# Tuning a minibinder against urease accessory protein UreE

Target, UreE from Nitrososphaerota (possibly a single domain of it): MLRITSISGNIHDGRPHDADSEHLCMSRTELEKSRLRRETDGGTDVGLSLDPGMTLRDGDILAGGKRPIIIRQLAERVISVKLDDPGMRVLAGHIIGNRHRPIAVENDVIYFPAQADSELEVFEKLFAGIGATLSMEKRVFTPHTGAEIHEH

Starting binder, 73 residues: NERERLIERLARRLYREARRRGWWDGDEEEFYRIADEFFEDEFGDDWGWPDEDNFEKLVEYFIHFLRRYRRRQ

The two are predicted to dock like this:
Amino acid sequence: MLRITSISGNIHDGRPHDADSEHLCMSRTELEKSRLRRETDGGTDVGLSLDPGMTLRDGDILAGGKRPIIIRQLAERVISVKLDDPGMRVLAGHIIGNRHRPIAVENDVIYFPAQADSELEVFEKLFAGIGATLSMEKRVFTPHTGAEIHEH
Amino acid sequence: NERERLIERLARRLYREARRRGWWDGDEEEFYRIADEFFEDEFGDDWGWPDEDNFEKLVEYFIHFLRRYRRRQ
Repeated sequence: MLRITSISGNIHDGRPHDADSEHLCMSRTELEKSRLRRETDGGTDVGLSLDPGMTLRDGDILAGGKRPIIIRQLAERVISVKLDDPGMRVLAGHIIGNRHRPIAVENDVIYFPAQADSELEVFEKLFAGIGATLSMEKRVFTPHTGAEIHEH
Repeated sequence: NERERLIERLARRLYREARRRGWWDGDEEEFYRIADEFFEDEFGDDWGWPDEDNFEKLVEYFIHFLRRYRRRQ
């Protein structure tokens, strides 16, 4: 087992990486874990043991094996919410937040993870009358959060 | 079984800490079910044993686990 206690770098911060690498594809919820055991696409048995509160992100590089291991975040189902009115975007964010969903905002579009395909219709009804256009997409989702993890 | 006794001891210690600090006021049996899942996920047999001498780090791992657990409920 290759034990990983630190992150060597991230592919988004440097030169393009050599094609001679292994990949570890992880869901967003798996990326939240500081301790995890997984097998790479190259068959390397990886034991992640980061310090508490340290987590992986898309593009992180793990060293120590025969080849570098690149972390890749899996796409997941998300609902996009398009609204022209900025005030209505605030209201939409509030409605989503009341259902305890993380959100991301890109180019004035609100994204949040769907729990099932049927939820598109649920949220279309919730947003009826505010002029929102909703769609279901498959997307690598990174929530916008600035919350301190360690309320001391 | 020595490992099981260690985990039971650590789970009781985690419960006392959670009560003392006020971040758990729920059912005691539910707490131990969550703690069992925590130890299986993060300290399963092939990971090695939890370090009893570094309890503060164990508390931090558990707090992060509990936050993820609650989000999925």

The site combines target strands carrying R3, R35, R37 and S49 with the neighbouring L50 to G53 loop and a patch at E32 and K33. In the starting binder, E42 and loop residues F43, D46 and W47 meet the strands, while helix 3 runs across the target loop to E32. All structures here are predicted, and every binding outcome is computed from them rather than measured.

## Candidate 1: N1S

Checked in silico, N1S looks like a wash. Neither asparagine nor serine at the binder's N-terminus keeps up a contact with the target, so the starting design stays, although binder E42 loses its packing against target R35 in this variant.

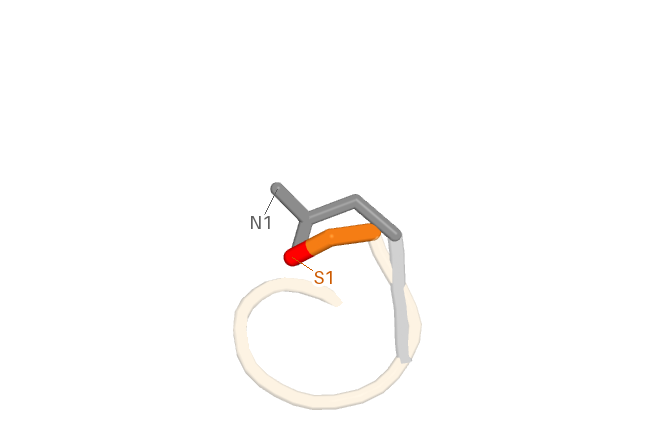
N1S, with the old binder laid onto the new pose, the old side chain gray and the new one orange; target residues, blue in the close-ups, are too distant to draw here. In every panel, a dashed line is a polar contact in that particular model; the description keeps to bonds found in a majority of the models.

## Candidate 2: K57R

Here the binder carries K57R, which is predicted to underperform the best design so far. Binder K57, on helix 3, forms a salt bridge with target D51 and rests against P52. The arginine variant cannot be placed reliably and is dropped. Since the charge is preserved, the site may suit lysine's smaller tip better than a broad guanidinium group.

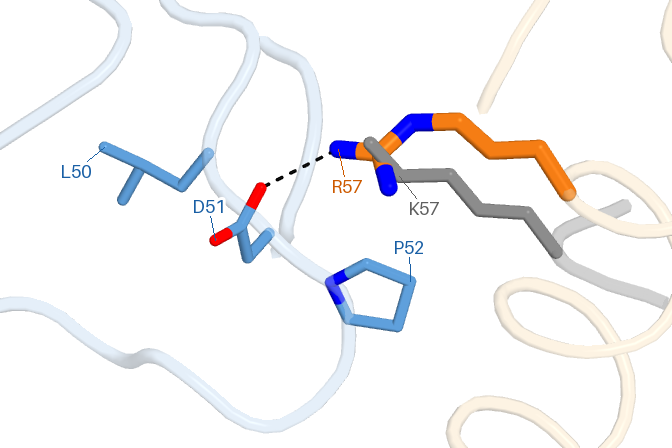
K57R with target L50, D51 and P52.

## Candidate 3: F43M+D46E+R67N

Basically, F43M+D46E+R67N pushes predicted binding downward. Beforehand, binder F43 lies against target R35, binder D46 pairs with target R37, and binder R67 on helix 3 only grazes target E151. The variant's pose is uncertain, and it is set aside. Losing the aromatic ring or lengthening the acid could disturb the binder loop, but no single mutation can be blamed.

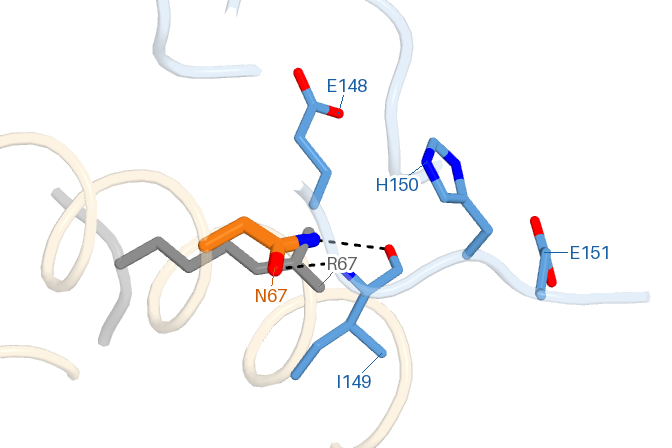
R67N with target E148, I149, H150 and E151.

## Candidate 4: G48E

The G48E variant's predicted binding outperforms the best design so far. Glycine in this binder loop makes no lasting contact, whereas glutamate forms salt bridges with target R3 and R35 and a hydrogen bond to S49. Placing a carboxylate in this basic patch probably explains the gain, even though binder W47 stops touching target L36. G48E is carried forward.

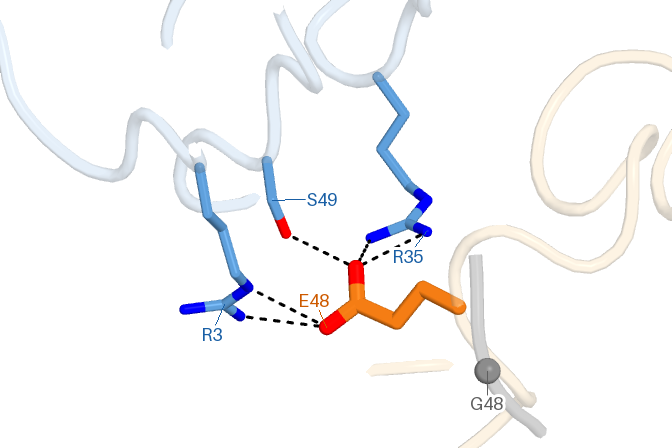
G48E with target R3, R35 and S49.

## Candidate 5: E60Q

Checked in silico, E60Q looks like an upgrade, and it is kept. Both side chains lean from helix 3 onto target P52, so the contacts do not explain the gain. One possibility is that a neutral amide sits more comfortably than an acid near the loop carrying target D51.

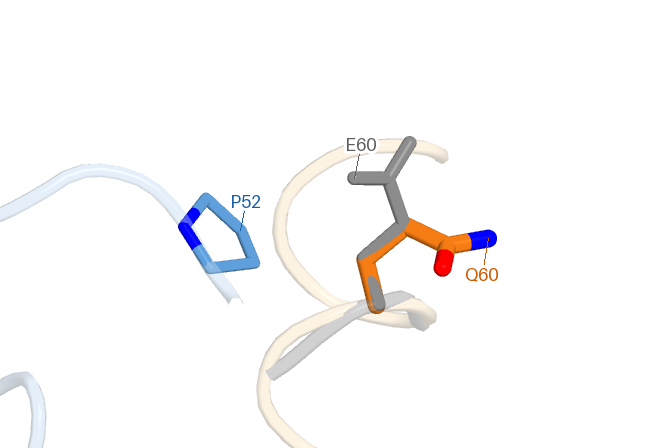
E60Q with target P52.

## Candidate 6: F43V+K57D

This binder carries F43V+K57D and is predicted to fall far short of the best design so far. Its placement is unreliable, and neither mutation is kept. Aspartate at binder position 57 would face target D51 with a like charge in place of a salt bridge, and valine may be too short to reach target R35 as phenylalanine does. Either or both could be responsible.

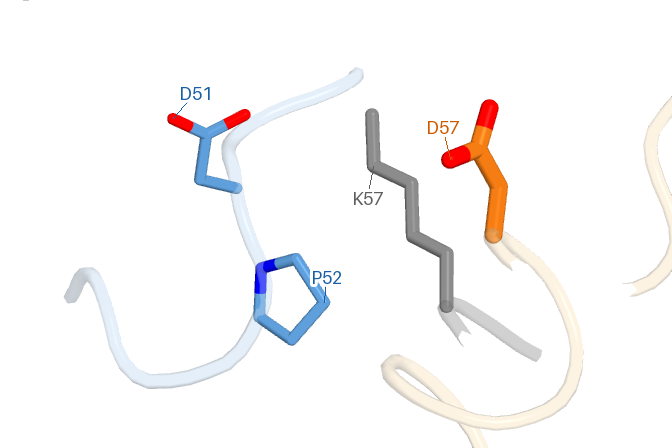
K57D with target D51 and P52.

## Candidate 7: E42L+K57Y

E42L+K57Y pushes predicted binding sharply downward and is discarded. Binder E42, on helix 2, lies against target R35 and shares a backbone hydrogen bond with it, while binder K57 pairs with target D51. No dependable pose emerges for the variant. Leucine removes an acid beside a target arginine and tyrosine cannot form lysine's salt bridge, so poorer charge matching is a plausible cause.

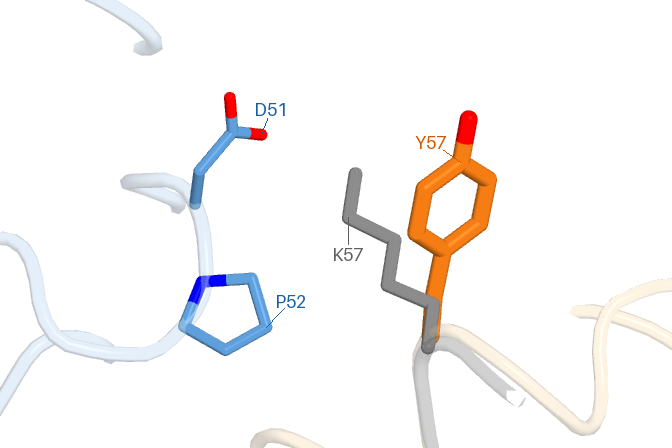
K57Y with target D51 and P52, the variant laid onto the earlier design's pose.

## Candidate 8: D27P

The D27P variant's predicted binding parallels the best design so far. This binder loop position has no steady contact with the target as either aspartate or proline, which may be why it tolerates a lost charge and a stiffer backbone. D27 stays.

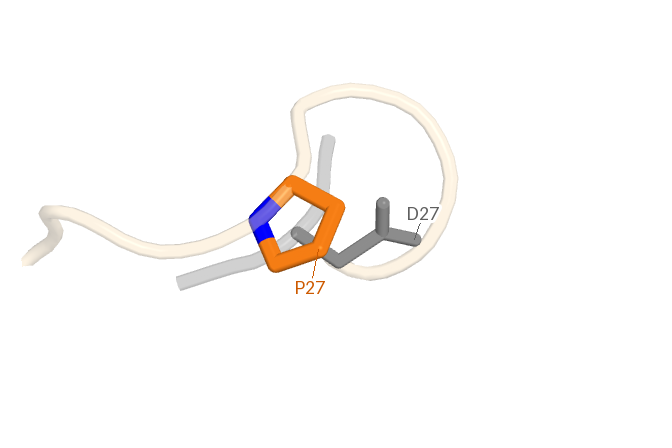
D27P, with no target residue near enough to draw.

## Candidate 9: Y61F+R67M+R68Q

Checked in silico, Y61F+R67M+R68Q looks like a large downgrade. On helix 3, binder Y61 nestles against target R35 and P52 and hydrogen bonds to the backbone of target L50. Binder R68 lies along target E32 and K33, while binder R67 has no regular partner.

The variant lacks a trustworthy pose and is dropped. Losing the tyrosine hydroxyl could matter, as could removing positive charge near target E32, but these effects cannot be separated.

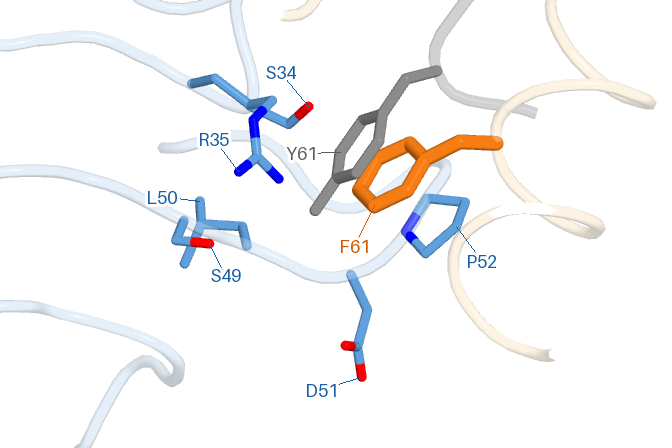
Y61F with target S34, R35 and S49 through P52.

## Candidate 10: E48G

Here the binder carries E48G, which is predicted to underperform the best design so far. Returning to glycine removes the salt bridges to target R3 and R35 and the hydrogen bond to S49, with nothing in their place. This mirrors candidate 4 and supports the inference that those contacts help. Binder E48 stays.

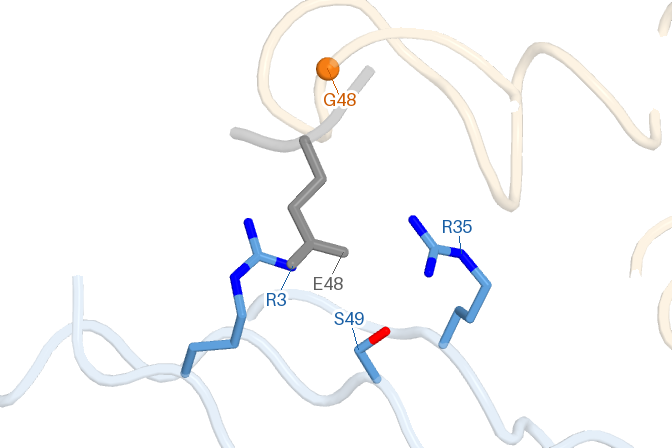
E48G with target R3, R35 and S49.

## Candidate 11: E48I+K57R

Basically, E48I+K57R pushes predicted binding far downward. The new contacts cannot be read with confidence, and the pair is rejected. Isoleucine offers no charge for target R3 and R35 and no polar group for S49. K57R, at the binder's link to target D51, is already unfavorable alone, so both mutations may contribute.

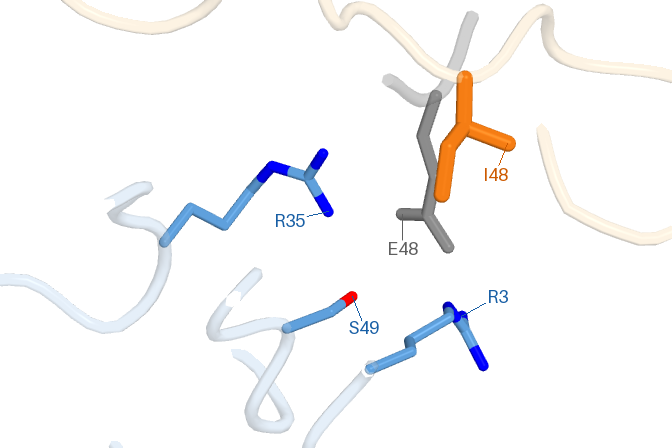
E48I with target R3, R35 and S49, the variant laid onto the earlier design's pose.

## Candidate 12: I7R+G44P

The I7R+G44P variant's predicted binding outperforms the best design so far, and both mutations are carried forward. Neither binder position engages the target steadily before or after, so direct contacts offer no explanation. Proline at 44 might stiffen the loop that presents binder W47 and E48, but a contribution from arginine on helix 1 cannot be excluded.

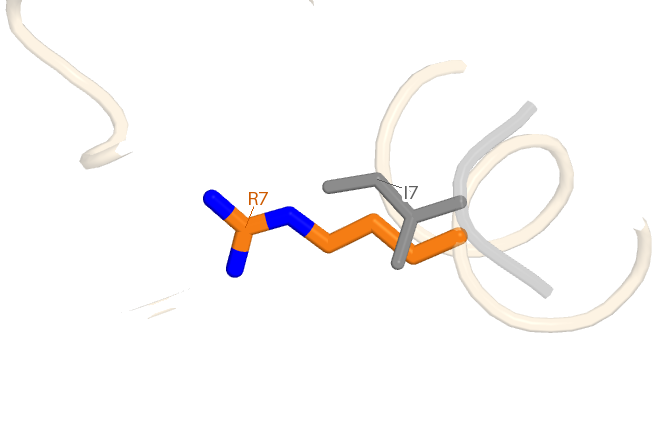
I7R, with no target residue near enough to draw.

## Candidate 13: E48Q+R68Y

Checked in silico, E48Q+R68Y looks like a major downgrade. The variant has no convincing pose and is not kept. Glutamine retains the length of binder E48 but lacks the charge that pairs with target R3 and R35. Tyrosine puts a rigid ring where flexible binder R68 lies along target E32 and K33. Either change could account for the loss.

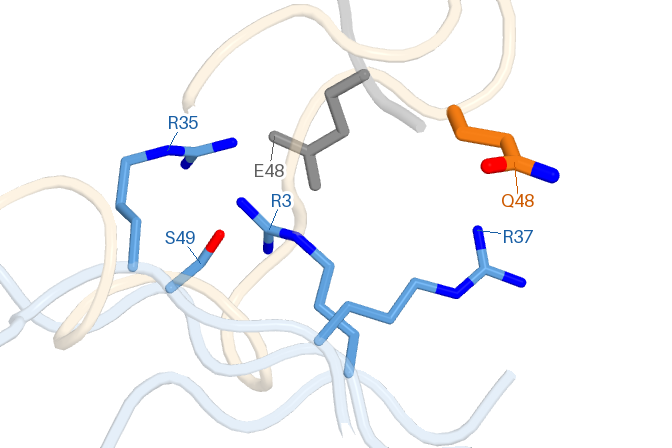
E48Q with target R3, R35, R37 and S49, the variant laid onto the earlier design's pose.

## Candidate 14: E48I+K57Y+H64A

This binder carries E48I+K57Y+H64A and is predicted to bind far less well than the best design so far. The mutations remove the charges that pair with target R3, R35 and D51, along with the helix 3 histidine ring that covers target P52 and G53. With the pose unresolved and the changes combined, their shares of the loss are unknown. None is kept.

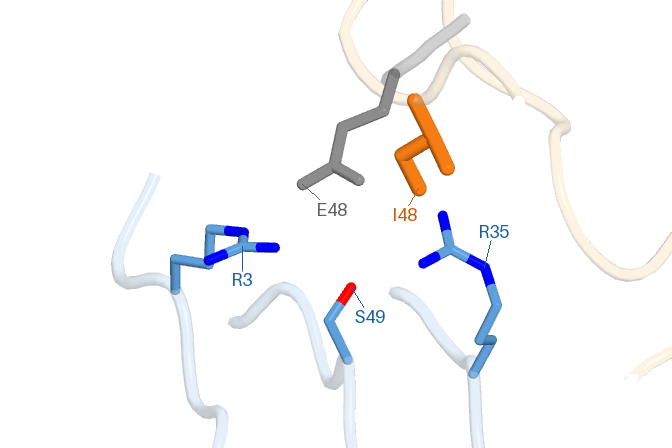
E48I with target R3, R35 and S49, the variant superposed on the earlier design's pose.

## Candidate 15: N1S+W23F+N54D

N1S+W23F+N54D pushes predicted binding upward, and all three are carried forward. They sit in binder loops without persistent target contacts before or after, leaving the gain unexplained. N1S alone is neutral in candidate 1, which hints at the smaller ring at 23, the new acid at 54 or the combination.

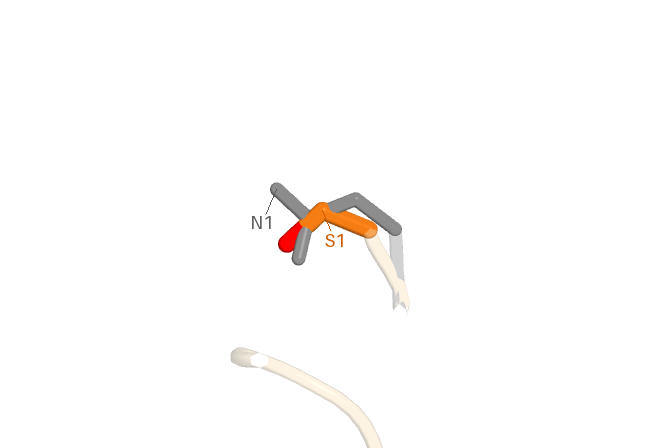
N1S, with no target residue near enough to draw.

## Candidate 16: E48D

The E48D variant's predicted binding underperforms the best design so far. Aspartate retains the salt bridges to target R3 and R35 but loses the packing against R35 and the hydrogen bond to S49. It is one methylene shorter than glutamate, which suggests that reach matters here as well as charge. Binder E48 stays.

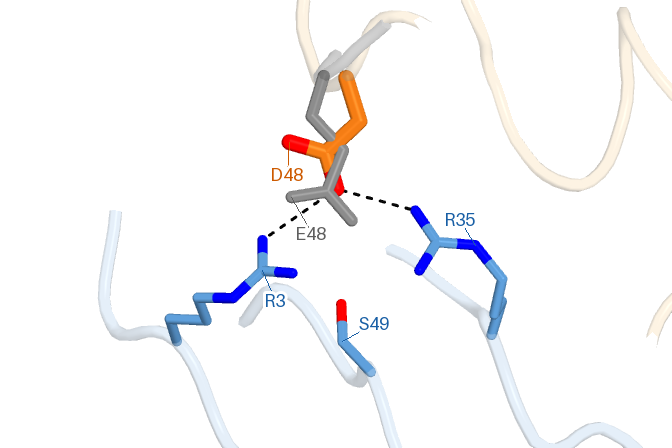
E48D with target R3, R35 and S49.

## The resulting design

The overall best is candidate 15, which carries N1S+I7R+W23F+G44P+G48E+N54D+E60Q. It is predicted to bind far better than the starting design, and its interface is modelled with confidence.

Final binder: SERERLRERLARRLYREARRRGFWDGDEEEFYRIADEFFEDEFPDDWEWPDEDDFEKLVQYFIHFLRRYRRRQ

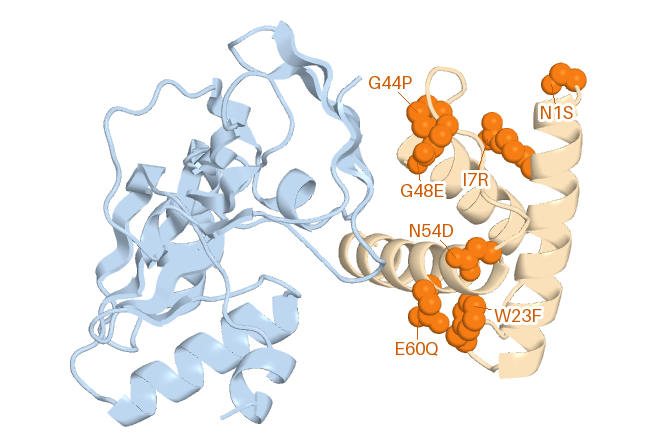
The whole final complex, with the target pale blue, the binder pale orange and the side chains that differ from the start as orange spheres.

## What this target wants from a binder

The predictions favor glutamate at binder position 48, where it reaches target R3, R35 and S49, and lysine at 57, opposite target D51. At binder position 60, beside target P52, they prefer glutamine to glutamate.

Aromatic side chains supply much of the modelled packing. Binder F43, W47 and Y61 gather around target R35, with the tryptophan spreading across the strands and the tyrosine bonding to the backbone of target L50. Binder H64 covers target P52 and G53. Around them, binder E42 and D46 make backbone hydrogen bonds with target R35 and R37 respectively, and binder D41, R68 and R71 meet the charged patch at target E32 and K33. None of these binder positions is mutated alone, so the case for keeping them rests on contacts and, for some, on combined mutations.

The predictions disfavor shortening or neutralizing binder E48 and replacing binder K57, even with arginine. Combinations that trim the interface aromatics also fare poorly. Positions without target contacts appear more tolerant, and some combinations there improve predicted binding.